The target is the ABM domain of the polyketide synthase CurD from Streptomyces cyaneus.

Target sequence: SRMRVTLLVDPSRRRQQEFLDAYEQMRDRVASVPDLGDQLCQSLENPSQWLITSEWAAPPYLAWVNSEDHLETVKPLQSCVRDLRSMRYGIV

Starting nanobody, numbered sequentially along the chain: DVQLVESGGGLVQPGGSLRLSCAASGFTISDAITSWFRQAPGKEREFIGAINQGGSPTYYAVSEKGRFTISRDNSKNTLYLQMNSLRPEDTAVYYCAAHARPFGSSNSEWRLYWGQGTLVTVSS

The two are predicted to dock like this:
Amino acid sequence: SRMRVTLLVDPSRRRQQEFLDAYEQMRDRVASVPDLGDQLCQSLENPSQWLITSEWAAPPYLAWVNSEDHLETVKPLQSCVRDLRSMRYGIV
Amino acid sequence: DVQLVESGGGLVQPGGSLRLSCAASGFTISDAITSWFRQAPGKEREFIGAINQGGSPTYYAVSEKGRFTISRDNSKNTLYLQMNSLRPEDTAVYYCAAHARPFGSSNSEWRLYWGQGTLVTVSS
């Protein structure tokens, strides 16, 4: 049971570096999760927009979203973005 | 339509208390990650604390050290911020935020929504 989680991120003007720092902190917090695939992408058509896309086994993902470490990640992300959208998919 | 409406702000003396409310509509608050932020004049928006979906865990910025308590009432679809031992440095516009999925949404998309803010002034 593998999942794809996709976040569309629009950092506030002048706060793009804070977003990038928050992403790196998130990467550090999930570094030990087995078989986690993660990519940070910048839109070619609109460079102010970013995509974080990741593949997880479902149990580690559920543990992550319910953890204090996840809430530590929410703090910097919510404070430096104008817009954040997320979607979760099961991989067939 | 998602809407978050903060209320309860006002003028308060140092050492006083206030309880802020954030009435949510267009989504179920217990299904969302909900947060409080504040923005003092001339400063960046500052995180205060959050409640994960389902109501646990709750997390607070270290600087608030038990002076502030976040709670919610699911039957009223409302988020609260209890602020005690207020200081002039707490003067700010206070905002609630939610990462939520709107009722009737066809795209299964979760999105970050903000309220309009409520002003708290702490002054002697």

However plausible they seem, all structures and binding effects described here are computed, not measured.

With Pro57Thr, Ser108Trp and Leu112Ile together, the binder's predicted affinity for the target falls sharply. In the starting design, which serves as the baseline, Pro57 of CDR2 rests against target Asn66, Ser67 and Glu68, while Ser108 of CDR3 only grazes the surface. Binder Leu112, also in CDR3, lies against target Gln78 and Leu84 and shares a backbone hydrogen bond with the latter. The variant cannot be placed reliably on the target, so no single edit can be blamed, and none is kept.

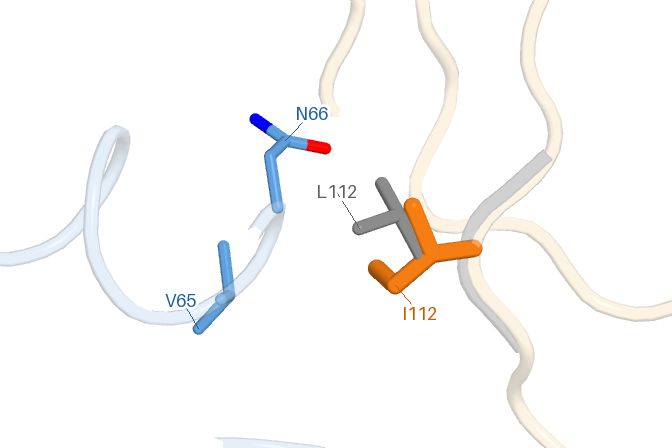
Leu112Ile, with the old binder laid onto the new pose, showing the old side chain in gray, the new one in orange and target Val65 and Asn66 in blue. The close-ups each come from a single predicted structure, whose polar contacts are dashed; a bond that most other predictions lack is treated as absent in the text.

If His99Met is engineered into the binder, the target is expected to find it a looser partner. His99, in CDR3, donates or accepts a hydrogen bond at target Ser86. Methionine lies along target Leu84, Arg85 and Ser86 but does not replace that bond, and binder Tyr59 also loses its hydrogen bond to target Glu72. The added surface contact apparently does not repay what is given up.

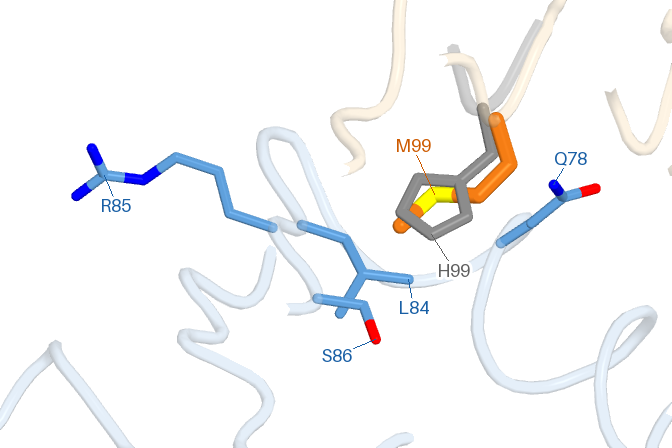
His99Met beside target Gln78, Leu84, Arg85 and Ser86.

His99Leu is tried next, and modelled binding drops. Leucine forfeits the hydrogen bond to target Ser86 and only brushes Gln78 and Leu84. Contacts also rearrange around CDR2, where binder Asn52 lets go of target Val65 and Leu71 while binder Ser56 and Tyr59 gain hydrogen bonds. A branched hydrocarbon may be a poor match for this partly polar site, and the baseline stands.

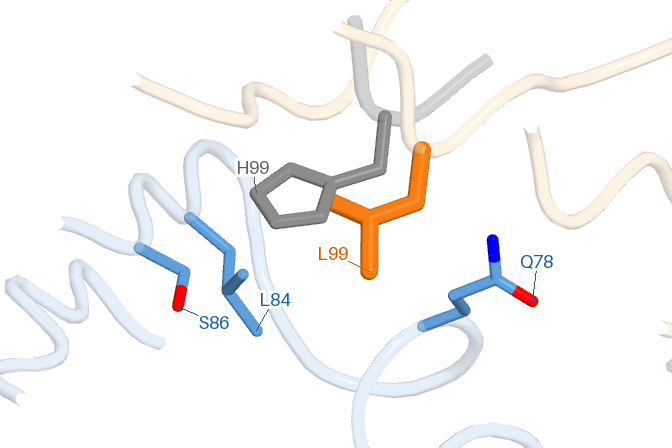
His99Leu with target Gln78, Leu84 and Ser86.

The combination of His99Glu, Phe103Tyr and Ser106Asp boosts predicted affinity for the target. Of these CDR3 positions, only 99 makes steady contact before or after the edits: glutamate leans on target Leu84, whereas histidine bonds to Ser86. The hydrogen bond from binder Tyr59 to target Glu72 disappears too, so the loss of those bonds cannot alone account for the methionine result. The contacts do not explain the gain, nor is any edit isolated. All three pass into the new baseline.

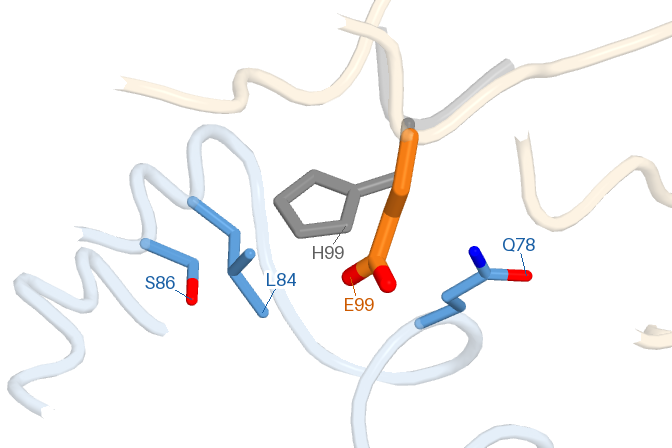
His99Glu with target Gln78, Leu84 and Ser86.

Leu112Arg is worth a look, because it is predicted to impair binding severely. The leucine fits against target Gln78 and Leu84, just where the binder's backbone meets a target strand. With arginine, no dependable complex emerges. This edit comes alone, which marks the position as sensitive; a long, charged side chain probably cannot reproduce leucine's compact, nonpolar fit. Leucine stays.

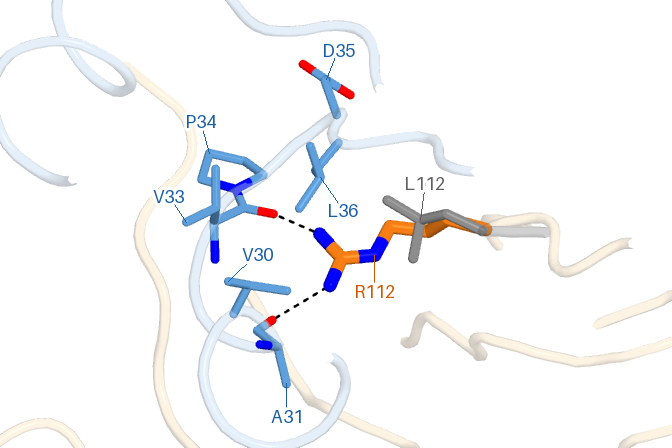
Leu112Arg, with the old binder laid onto the new pose, near target Val30, Val33, Asp35 and Leu36.

Under evaluation next are Gln53Ser, Glu99Asn and Leu112Val, and the result is computed to be a far looser binder than the baseline. Before the edits, Gln53 of CDR2 merely skims target Val65 and Asn66, while binder Glu99 and Leu112 both touch target Leu84. The variant's placement is too uncertain for new contacts to be read. Valine may be too short to stand in for leucine, but its effect cannot be separated from the others, and all three are dropped.

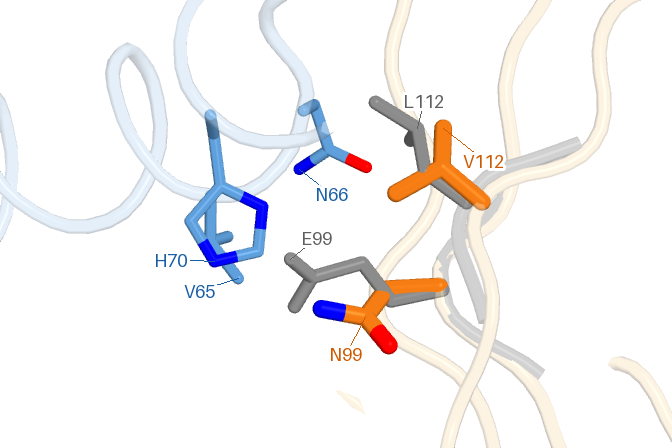
Leu112Val and Glu99Asn, with the old binder laid onto the new pose, near target Val65, Asn66 and His70.

With Asn52Gly, predicted affinity stays about where it was. In the baseline, this CDR2 asparagine hydrogen-bonds to the backbone of target Val65 and Ser67 and rests on Leu71. Glycine retains only a faint contact with that leucine. The lost bonds seem to be worth little on balance, as is common when water can satisfy the same groups. The baseline keeps Asn52.

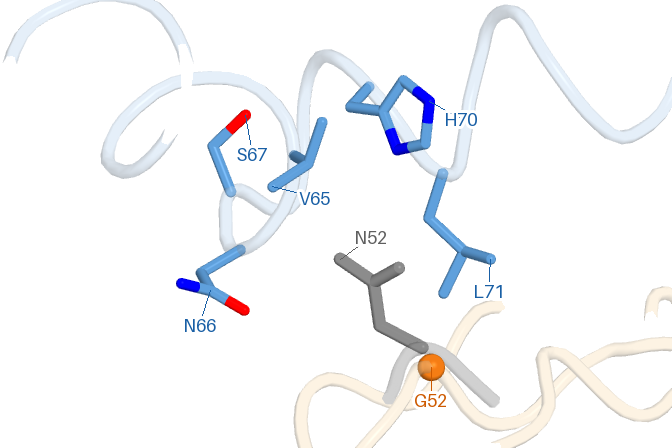
Asn52Gly with target Val65, Asn66, Ser67, His70 and Leu71.

If Ser108Met is built into the binder, the target is predicted to find it a looser partner. In the current baseline, Ser108 sits against target Tyr89 and hydrogen-bonds to it. Methionine has no hydroxyl and only grazes target Ser86, Met87 and Arg88. Elsewhere, binder Tyr59 gains contacts, but binder Ile33 and Phe37 come away from target Val74 and Ser79, respectively. A small polar residue appears to suit this spot, and serine is retained.

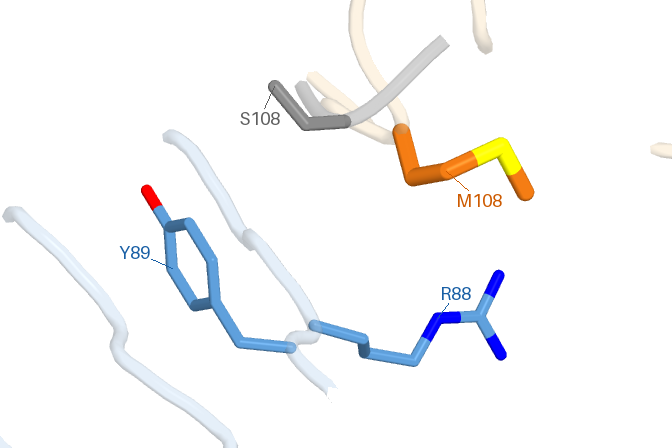
Ser108Met beside target Arg88 and Tyr89.

Tyr59Lys, Ser108Tyr and Leu112Trp are tried together, and modelled binding drops steeply. Each edit replaces an engaged residue: Tyr59 of CDR2 spreads over target Leu71, Glu72 and Lys75, binder Ser108 bonds to target Tyr89, and binder Leu112 meets target Gln78 and Leu84. The variant has no trustworthy binding geometry. Crowding by the new rings is conceivable, as is repulsion between the new lysine and target Lys75, but neither is demonstrated. The baseline is unchanged.

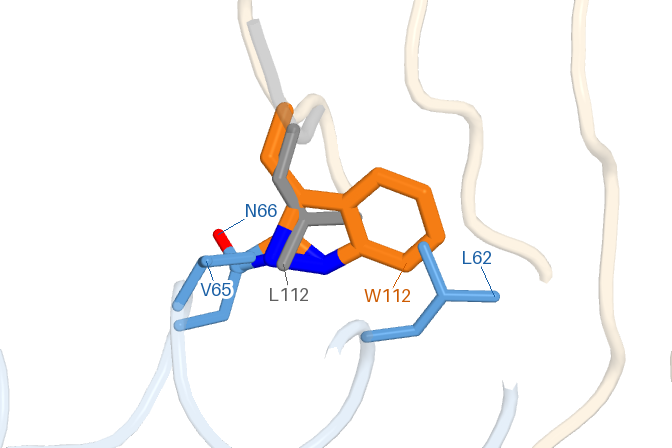
Leu112Trp, with the old binder laid onto the new pose, near target Leu62, Val65 and Asn66.

The pairing of Pro57Ala with Trp110Glu boosts computed affinity for the target. Alanine gives up proline's contact with target Glu68 and just reaches Leu71. In CDR3, Trp110 lies against target Ser86 and Arg88; glutamate instead forms a salt bridge with that arginine and preserves the backbone hydrogen bond to Ser86. Charge pairing is a plausible benefit, although binder Arg101 now sits near the like-charged target Arg88, and removing proline may also relax CDR2. The credit cannot be divided, and both edits enter the baseline.

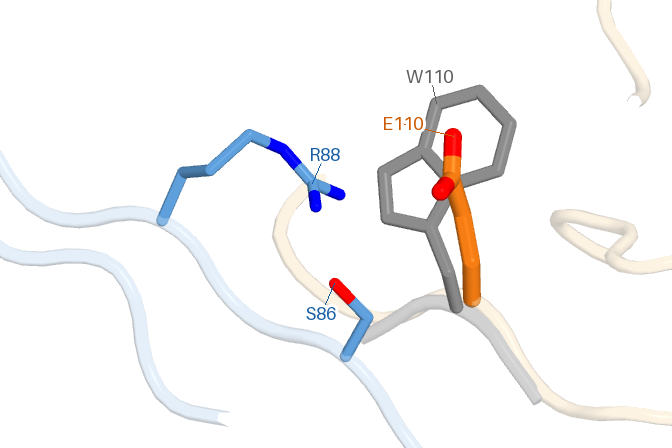
Trp110Glu with target Ser86 and Arg88.

Ala57Trp deserves a look, because it greatly impairs predicted binding. The alanine makes only glancing contact with target Leu71, so little is lost directly, yet the variant cannot be positioned with any confidence. A likely reading is that the bulky indole cannot be accommodated where CDR2 approaches the target. Sparse contact need not mean spare room, and Ala57 remains.

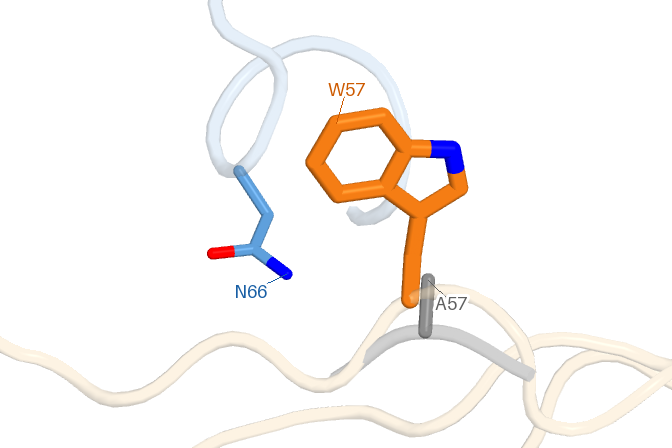
Ala57Trp, with the old binder laid onto the new pose, near target Asn66.

The edit under evaluation is Glu110Tyr, and the resulting variant is predicted to bind more tightly than the baseline. Tyrosine gives up the salt bridge to target Arg88 but both lies against that residue and hydrogen-bonds to it, with the backbone bond to Ser86 intact. Binder Arg101 is also no longer close to target Arg88. An arginine offers a broad surface as well as hydrogen-bond donors, and a phenol can use both, which may explain the gain. Tyr110 joins the baseline.

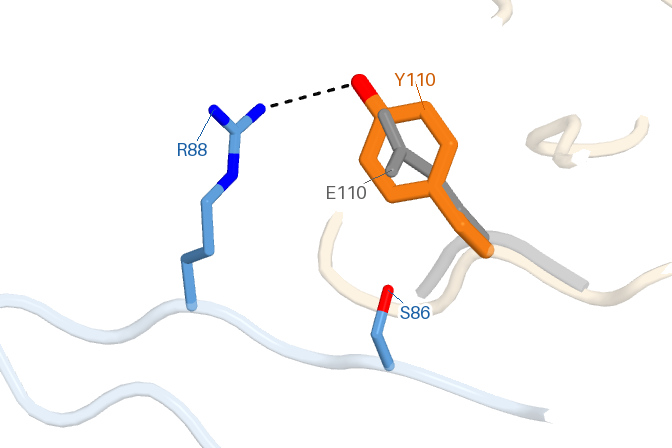
Glu110Tyr with target Ser86 and Arg88.

With Glu99Asp and Tyr110Trp, the binder's modelled affinity falls. In this baseline, Glu99 hydrogen-bonds to target Gln78 and touches Leu84; the shorter aspartate keeps only the bond. Tryptophan maintains the backbone link to target Ser86 and still covers Arg88, but makes no hydrogen bond to the arginine. The side chain of binder Leu112 also slips off target Leu84. Each new residue seems to do only part of its predecessor's job, though either could dominate the loss. Neither is kept.

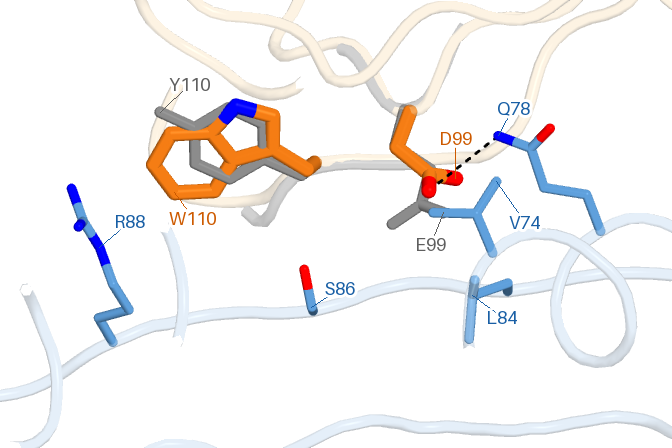
Tyr110Trp and Glu99Asp among target Val74, Gln78, Leu84, Ser86 and Arg88.

If Ile33Tyr and Leu112Tyr are engineered in, the target is expected to find the binder a much looser partner. Ile33 of CDR1 contacts target Val74, whereas tyrosine there reaches Val65, Asn66 and Leu71. Binder Tyr112 spreads across target Leu71, Val74, Leu84 and Ser86, and a backbone hydrogen bond to Gln78 replaces the one to Leu84. The whole binder shifts, taking its Ser35 away from target Gln78 and its Phe37 away from Gln78 and Ser79. The larger rings appear to win their contacts at the expense of the overall fit, and the baseline stands.

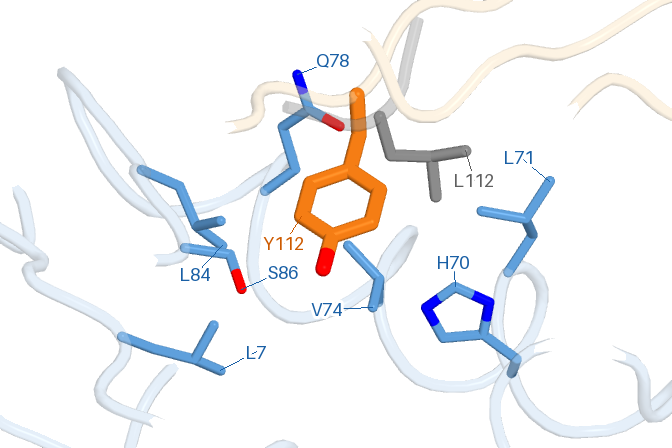
Leu112Tyr, with the old binder laid onto the new pose, among target Leu71, Val74, Gln78, Leu84 and Ser86.

Tyr110Gln is tried, and computed binding drops. Glutamine preserves the backbone hydrogen bond to target Ser86 but neither bonds to Arg88 nor lies against it. New contacts from binder Arg45, Gln53 and Ala57 evidently do not compensate. This single edit suggests that engaging the target's arginine adds something beyond backbone pairing, and tyrosine stays.

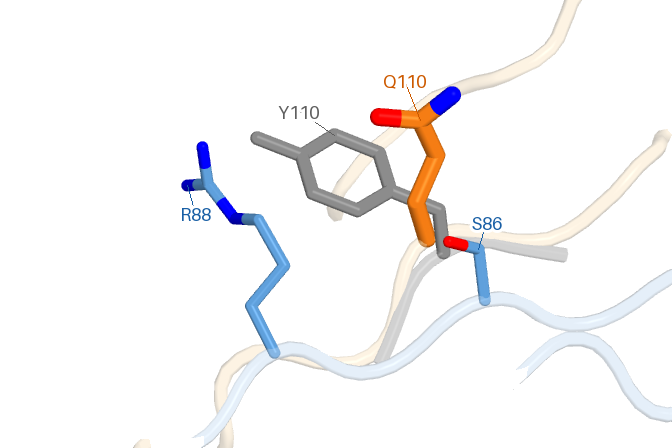
Tyr110Gln with target Ser86 and Arg88.

The combination of Asn52Arg, Ser56Val and Tyr110Trp badly compromises predicted affinity. In the baseline's CDR2, Asn52 rests on target Leu71 and Ser56 brushes target Asn66, while binder Tyr110 holds target Arg88. No reliable arrangement is found for the variant. Tryptophan at 110 is compatible with a well-defined complex in earlier designs, so suspicion falls on the CDR2 edits, perhaps the long arginine, though neither is tested alone. All three are discarded.

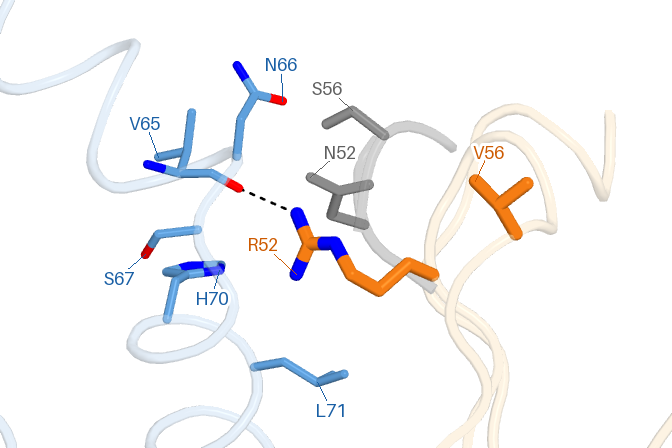
Asn52Arg and Ser56Val with target Val65, Asn66, Ser67, His70 and Leu71.

Ser35Asn, Ala57Asn and Tyr110Thr are worth a look, because together they are predicted to impair binding greatly. Asparagine at 35, in CDR1, hydrogen-bonds to target Gln78 as serine does, and asparagine at 57 is, like alanine, only lightly engaged. Threonine keeps the backbone bond to target Ser86 but leaves Arg88, and binder Leu112 loses contact with target Gln78. A new salt bridge from binder Glu44 to target Arg14 does not rescue the variant. The lost contacts probably contribute, but they do not clearly explain so large a fall, and the baseline holds.

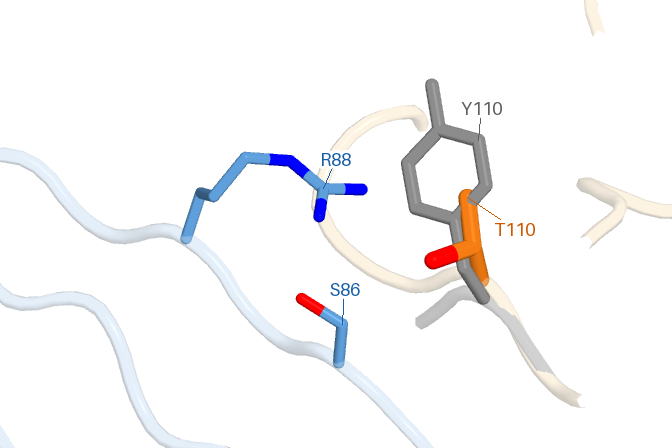
Tyr110Thr with target Ser86 and Arg88.

The best design overall carries Pro57Ala, His99Glu, Phe103Tyr, Ser106Asp and Trp110Tyr. It is predicted to bind far better than the starting nanobody, and its interface is modelled with confidence.

Final sequence: DVQLVESGGGLVQPGGSLRLSCAASGFTISDAITSWFRQAPGKEREFIGAINQGGSATYYAVSEKGRFTISRDNSKNTLYLQMNSLRPEDTAVYYCAAEARPYGSDNSEYRLYWGQGTLVTVSS

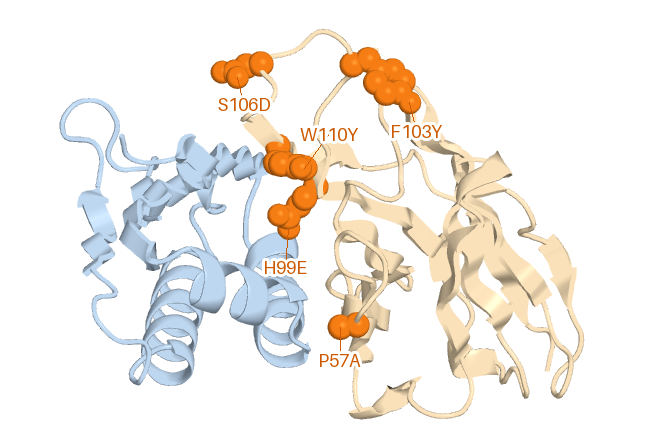
The whole final complex, with the target in pale blue, the binder in pale orange and the side chains that differ from the start as orange spheres.

The predictions favor a binder whose CDR3 pairs with a target strand, through backbone hydrogen bonds from positions 110 and 112 to target Ser86 and Leu84. At 112 they favor leucine: every variant that replaces it fares far worse, although only arginine is tested alone. At 110 they favor a side chain that engages target Arg88, with tyrosine's ring and hydroxyl ahead of both glutamate and glutamine. Glutamate at 99, which reaches target Gln78 and Leu84, belongs to the best combination, and a small polar serine suits 108. Binder Glu109 and Arg111 add salt bridges to target Arg85 and Asp83, respectively, though their worth is untested.

Against the target's helical surface, the favored design presents nonpolar and aromatic side chains at Ile33, Phe37, Phe47 and Tyr59, with its Ser35 bonding to target Gln78. Binder position 57 accommodates alanine, and 52 tolerates glycine. The changes the predictions disfavor are a large ring at 57, charge and probably extra bulk at 112, methionine or leucine at 99, methionine at 108, and edits that gain local contacts while displacing the binder from target Gln78 and the neighboring strand.